Engineer: The target is an HTH marR-type domain-containing protein from Pseudomonadota: MPIRSKCACTRVRRAARVLTSLYDEALATTGLTIAQFALLRAVGRLETPNVSELAEEMALERSTLGRNVLVLQRMRLLDVTEGDDLRARRITMTTRAQRLVSSCLPKWEQAQRKVEARLGKEGVSTLFGLLERLEAVT

The starting nanobody, numbered sequentially along its chain: EVQLQESGGGLVQAGGSLRLSCAASGSIFGLIPDGWYRQAPGKQREVVAVILSDGDTAYVDSVKGRFTISRDNAKNTVYLQMNSLKPEDTAVYYCNVNDDRNLFFEEWGKGTLVTVSS

Predicted complex (target, then binder):
Amino acid sequence: MPIRSKCACTRVRRAARVLTSLYDEALATTGLTIAQFALLRAVGRLETPNVSELAEEMALERSTLGRNVLVLQRMRLLDVTEGDDLRARRITMTTRAQRLVSSCLPKWEQAQRKVEARLGKEGVSTLFGLLERLEAVT
Amino acid sequence: EVQLQESGGGLVQAGGSLRLSCAASGSIFGLIPDGWYRQAPGKQREVVAVILSDGDTAYVDSVKGRFTISRDNAKNTVYLQMNSLKPEDTAVYYCNVNDDRNLFFEEWGKGTLVTVSS
Repeated sequence: MPIRSKCACTRVRRAARVLTSLYDEALATTGLTIAQFALLRAVGRLETPNVSELAEEMALERSTLGRNVLVLQRMRLLDVTEGDDLRARRITMTTRAQRLVSSCLPKWEQAQRKVEARLGKEGVSTLFGLLERLEAVT
Repeated sequence: EVQLQESGGGLVQAGGSLRLSCAASGSIFGLIPDGWYRQAPGKQREVVAVILSDGDTAYVDSVKGRFTISRDNAKNTVYLQMNSLKPEDTAVYYCNVNDDRNLFFEEWGKGTLVTVSS
């Protein structure tokens, strides 16, 4: 085994890149990336969030979230209501997005099973607990 | 480590034009700059334009028809042609490297200031 970095940030970023590739491969035929799928799922969970609420949920800067919403709007997967106050604008999934997310779920579950096979059920639970603790550092 | 260099900003009168450039160098993991963002005085940074891997583009409504994003993949460079500039376009403009699979911006440069006088 090659010697690996002891930097927590480096290790997590490498793991995230590997997982992103795994999930993107599982979703490859759908036209969505794992990041786009996750964002659409978050919109569904939050029921008509504004940009700030969605950015907080995704732990993203508002400008990064705005970029991704713009892309998904162009793909006709999100609608943003018009309004004079940008904070009052609400984000919803289109019917097309709802159907696409539903068709993606089995493929996403295949990726989840690969992760579970590598780590075991207890390993996944431990990983999520550790990640939650890391996110609380800020 | 990614290094981004925005250039082309300046002072221009309303109705004028500027062309911004952003060159990426360093370790960018095969990613190319794909978007322009701006931060007006006292406001949060916001997206202006994006160009996707297939070359398709998207713009915020306030700049559609006036701004054009383009990319030179051989030079790892993204451009923003800004025409018919308005005082409301006054801001520091930033580019960033973003991947449709990755929701994180990892580095921002100092940006390039665009000032549009009336």

Analyst: All structures and changes in binding here are computed predictions, not measurements.

Engineer: Does D56E, in the binder's CDR2, weaken or strengthen association with the target?

Analyst: It is predicted to weaken it. D56 forms a salt bridge with the target's R74, while the variant has no reliable pose. Glutamate keeps the charge, so its extra length may fit poorly.

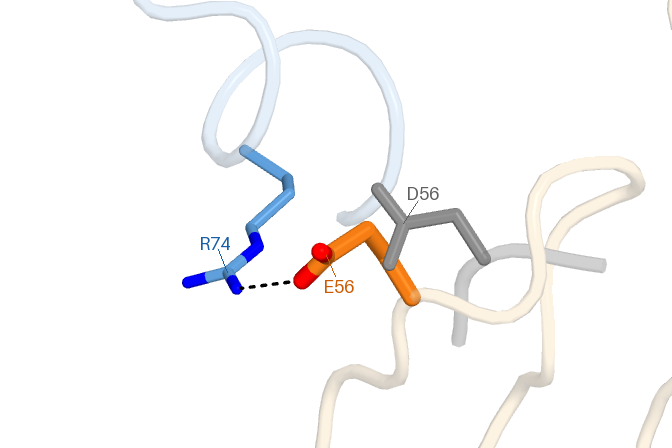
D56E beside target R74, with the old side chain gray, the new one orange and target residues blue. Each close-up shows one of several predicted models, with close polar atoms joined by dashes; the text counts only contacts that most of the models share.

Engineer: In what direction, if any, would N98Y, D100E and F104Y in CDR3 move binding?

Analyst: Upward in the prediction, making this the baseline. Y98 keeps the packing against target R67 and adds a hydrogen bond to N68, while E100 retains the salt bridge to R67. Position 104 gives up target L60 and only grazes R13. Binder F105 replaces R45 against target S63. The new hydrogen bond may help, but no swap is tested alone.

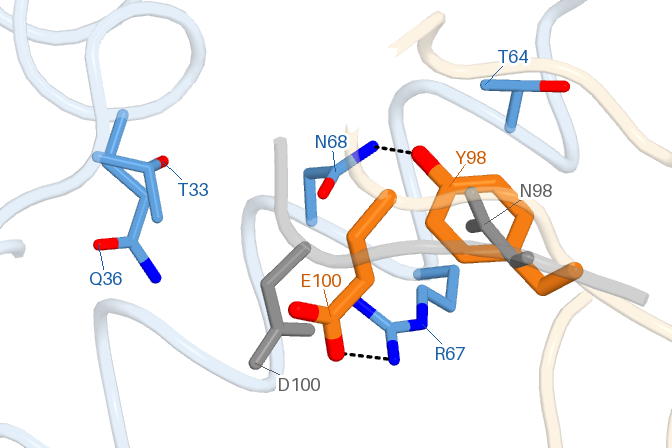
N98Y and D100E with target T33, Q36, T64, R67 and N68.

Engineer: Is binding preserved with Y59M in CDR2?

Analyst: Preserved and improved, the model says, so M59 is carried forward. Either side chain only brushes target L70. Elsewhere, binder Y37 gains target S63 and E100 loses its bridge to R67. These contacts don't clearly explain the gain.

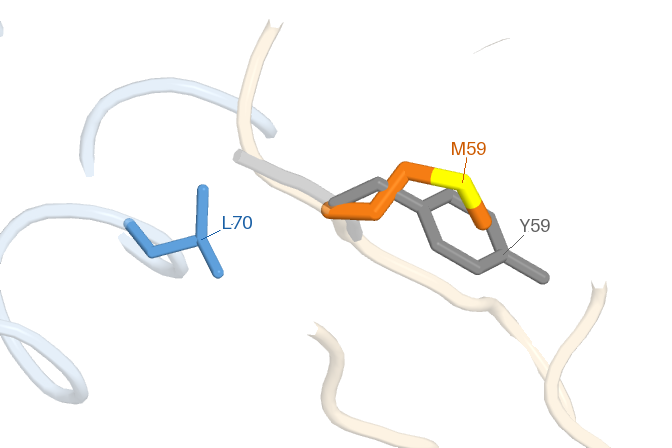
Y59M beside target L70.

Engineer: Does E106N in CDR3 cost us anything?

Analyst: Yes, predicted binding falls. In this baseline, E106 packs and hydrogen-bonds with target T64, despite the like charge of E61 nearby. N106 makes no lasting contact, and binder Y37 leaves S63. Asparagine is probably too short.

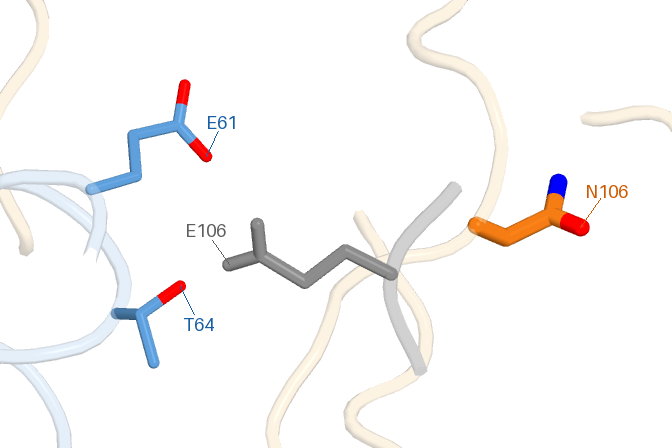
E106N with target E61 and T64.

Engineer: Does A58R in CDR2 weaken or strengthen the association?

Analyst: It weakens it greatly in the prediction. A58 nestles against target L70 and R74, and the variant finds no convincing pose. Arginine likely crowds that spot while bringing positive charge next to R74.

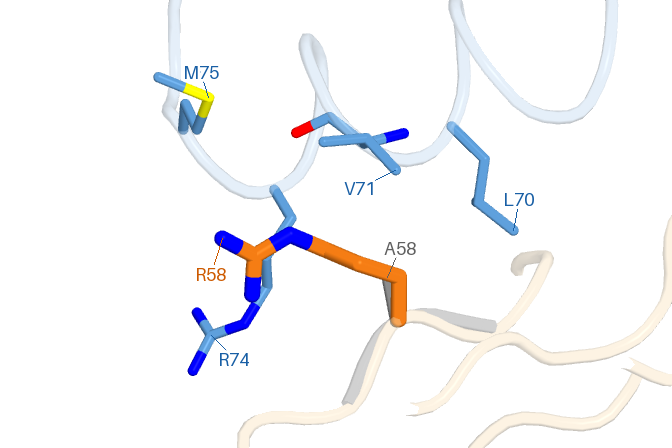
A58R laid onto the earlier design's pose, with target L70, V71, R74 and M75.

Engineer: Which way would N102V and L103I in CDR3 move binding?

Analyst: Downward, as modelled. Position 102 trades a faint contact with target R17 for one with R13. L103 now packs against target R13 and A16, which I103 only skims. Branching nearer the backbone may spoil that fit, though either swap could be responsible.

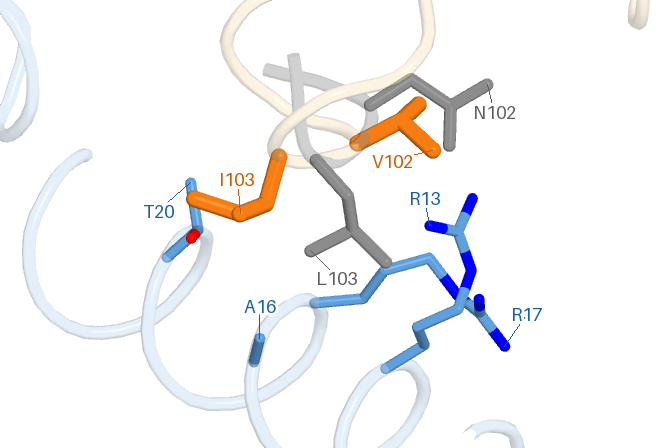
L103I and N102V with target R13, A16, R17 and T20.

Engineer: Is binding preserved with L52R in CDR2 and E100Q in CDR3?

Analyst: No, it is predicted to drop sharply, with no trustworthy pose. In the baseline, L52 rests on target V71, while E100 hydrogen-bonds to T33 and packs against T33 and A35. Arginine seems ill-suited to a hydrophobic contact, but removing E100's charge could also matter.

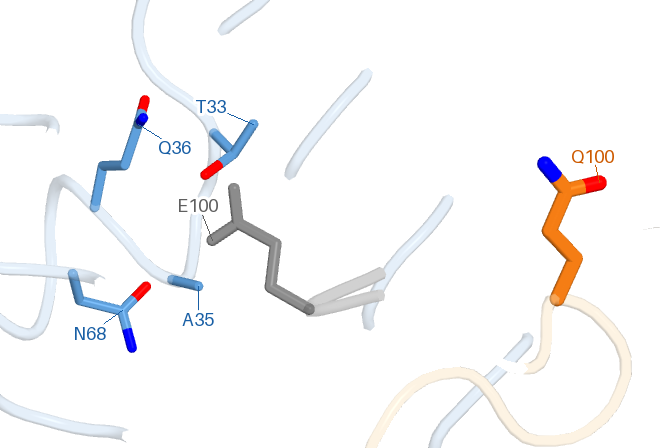
E100Q laid onto the earlier design's pose, with target T33, A35, Q36 and N68.

Engineer: Does Y104L in CDR3 cost us anything?

Analyst: Yes, a great deal of predicted binding. In the current baseline, Y104 lies against target A35 and L60, whereas L104 merely grazes R13. That patch seems to need the reach and flat face of an aromatic ring.

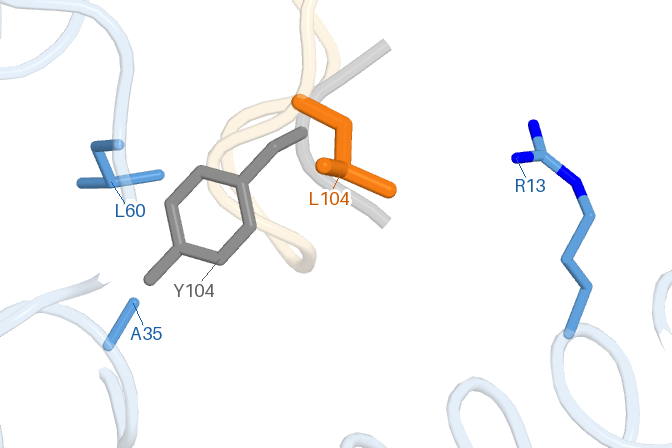
Y104L with target R13, A35 and L60.

Engineer: Do R101D and E106V in CDR3 weaken or strengthen the association?

Analyst: They weaken it severely in the model. R101's salt bridge to target D24 disappears, as does E106's hold on T64. Binder Y37 loses S63 and V50 loses R67, although E100 regains its bridge to R67. Aspartate probably repels D24, and valine's side chain cannot hydrogen-bond.

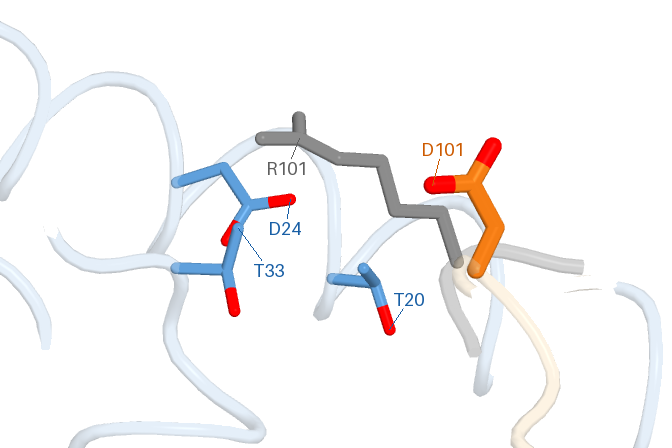
R101D with target T20, D24 and T33.

Engineer: Where would N102I and Y104Q in CDR3 take binding?

Analyst: Downward, by prediction. Position 102 again shifts its light touch from target R17 to R13, and Q104 abandons A35 and L60 without finding another partner. That fits a preference for a ring at 104, without isolating it.

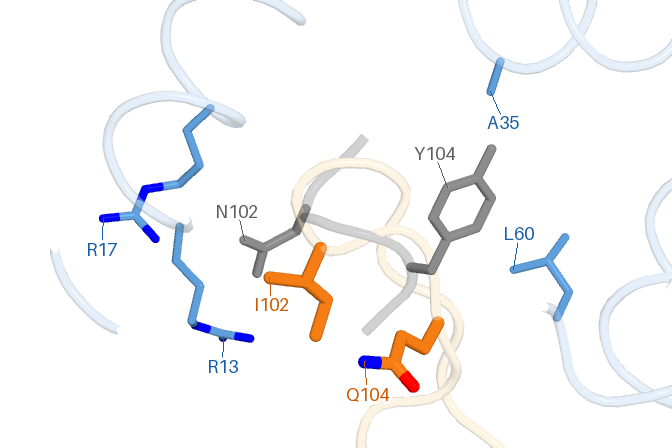
Y104Q and N102I with target R13, R17, A35 and L60.

Engineer: Is binding preserved with D56L and M59F in CDR2, plus Y104P in CDR3?

Analyst: No, predicted binding is reduced. L56 packs against target R74 in place of the salt bridge, F59 still only brushes L70, and binder V50 gains L70. P104 trades target A35 and L60 for T64. Losing the tyrosine could outweigh any benefit, but the swaps can't be separated.

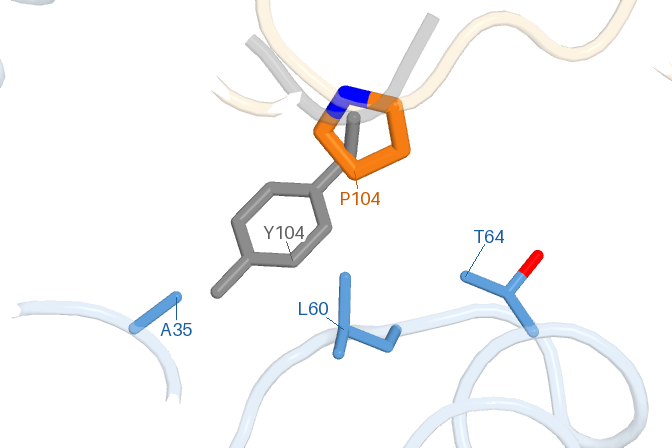
Y104P with target A35, L60 and T64.

Engineer: Do S53R and D56M in CDR2 cost us anything?

Analyst: No, they bring a large predicted gain and become the baseline. Position 53 has no stable target contact before or after. M56 replaces the salt bridge with packing against target R74, and binder Y104 adds T64. Flexible, uncharged methionine may suit arginine's hydrocarbon stem, though an indirect contribution from R53 remains possible.

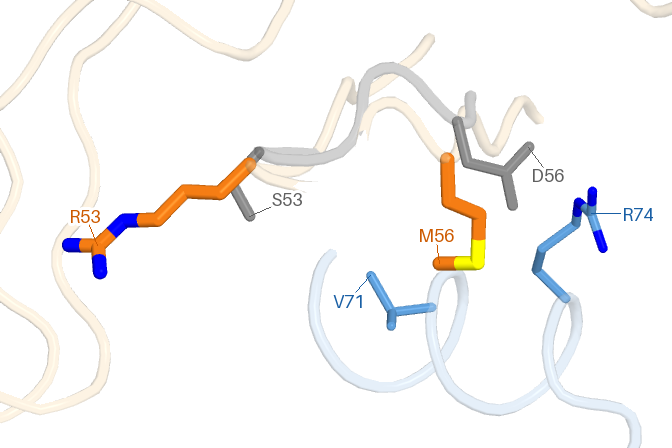
D56M and S53R with target V71 and R74.

Engineer: Do N96T, Y98G and R101Q in CDR3 weaken or strengthen the association?

Analyst: They are predicted to weaken it drastically, leaving no dependable pose. N96 only grazes target R67, but Y98 packs there and hydrogen-bonds to N68, while R101 bonds with S21 and D24. Stripping away both a ring and a salt bridge plausibly removes too much support.

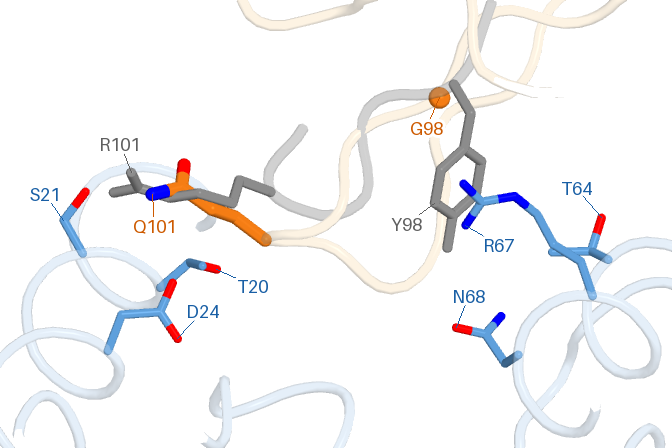
R101Q and Y98G with target T20, S21, D24, T64, R67 and N68.

Engineer: Which way would L52S in CDR2 and N102Y in CDR3 move binding?

Analyst: Steeply downward in the model. L52's packing on target V71 goes, as does the packing N102 now makes on R17, and neither replacement finds a steady partner. Binder E100 also loses its packing on T33, and Y104 on T64. Serine may be too small and polar, or tyrosine too bulky.

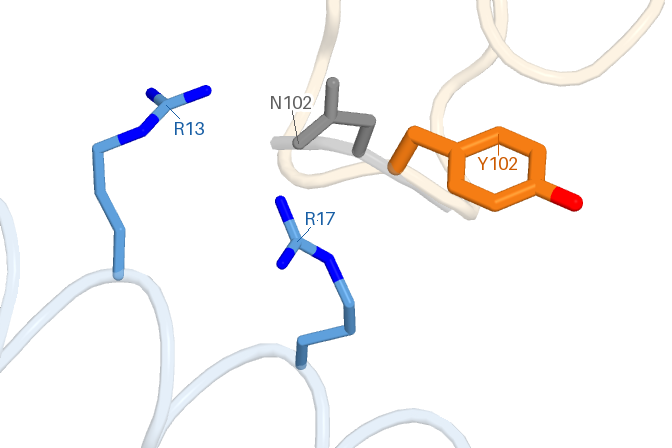
N102Y with target R13 and R17.

Engineer: Is binding preserved with D34E in CDR1, V50S in CDR2 and Y98V in CDR3?

Analyst: No, predicted binding is greatly reduced and the pose is uncertain. All three baseline residues meet target R67, D34 through a salt bridge and the others through packing, with Y98 also bonding to N68. Disturbing that whole cradle is the likely cause.

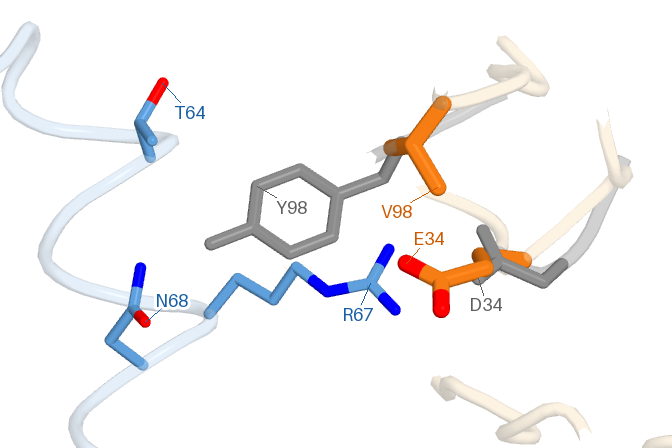
Y98V and D34E laid onto the earlier design's pose, with target T64, R67 and N68.

Engineer: Which design comes out best?

Analyst: The one carrying S53R, D56M, Y59M, N98Y, D100E and F104Y. It has a confidently modelled interface and far better predicted binding than the start: EVQLQESGGGLVQAGGSLRLSCAASGSIFGLIPDGWYRQAPGKQREVVAVILRDGMTAMVDSVKGRFTISRDNAKNTVYLQMNSLKPEDTAVYYCNVYDERNLYFEEWGKGTLVTVSS

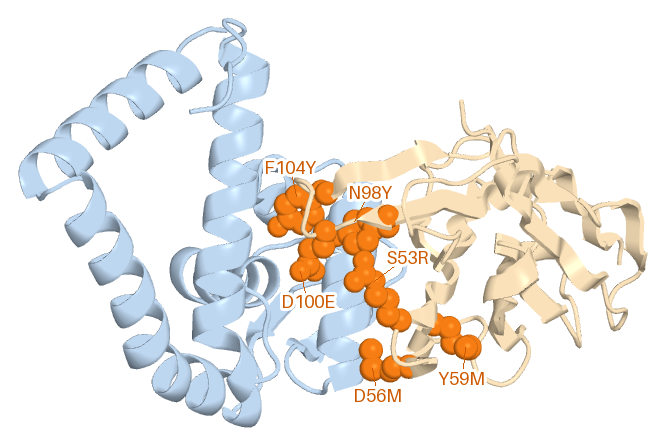
The final complex, target pale blue and binder pale orange, with side chains that differ from the start as orange spheres.

Engineer: What does this target want from a binder?

Analyst: The predictions favor surrounding the target's helical R67 with an acid at binder position 34 and packing from Y37, V47, V50 and Y98, the last also bonding to N68. Against target L70, V71 and R74, they favor hydrophobic L52, small A58 and methionine at 56, which was tested only alongside R53.

In CDR3, they favor glutamates at 100 and 106 for target T33 and T64, arginine at 101 for D24, N102 against R17, leucine at 103 for R13 and A16, and tyrosine at 104 for A35 and L60.

The clearest changes to avoid, each tested alone, are arginine at 58, glutamate at 56, leucine at 104 and asparagine at 106. Grouped swaps also argue, less directly, against polar residues at 52, shrinking Y98 or removing R101's positive charge.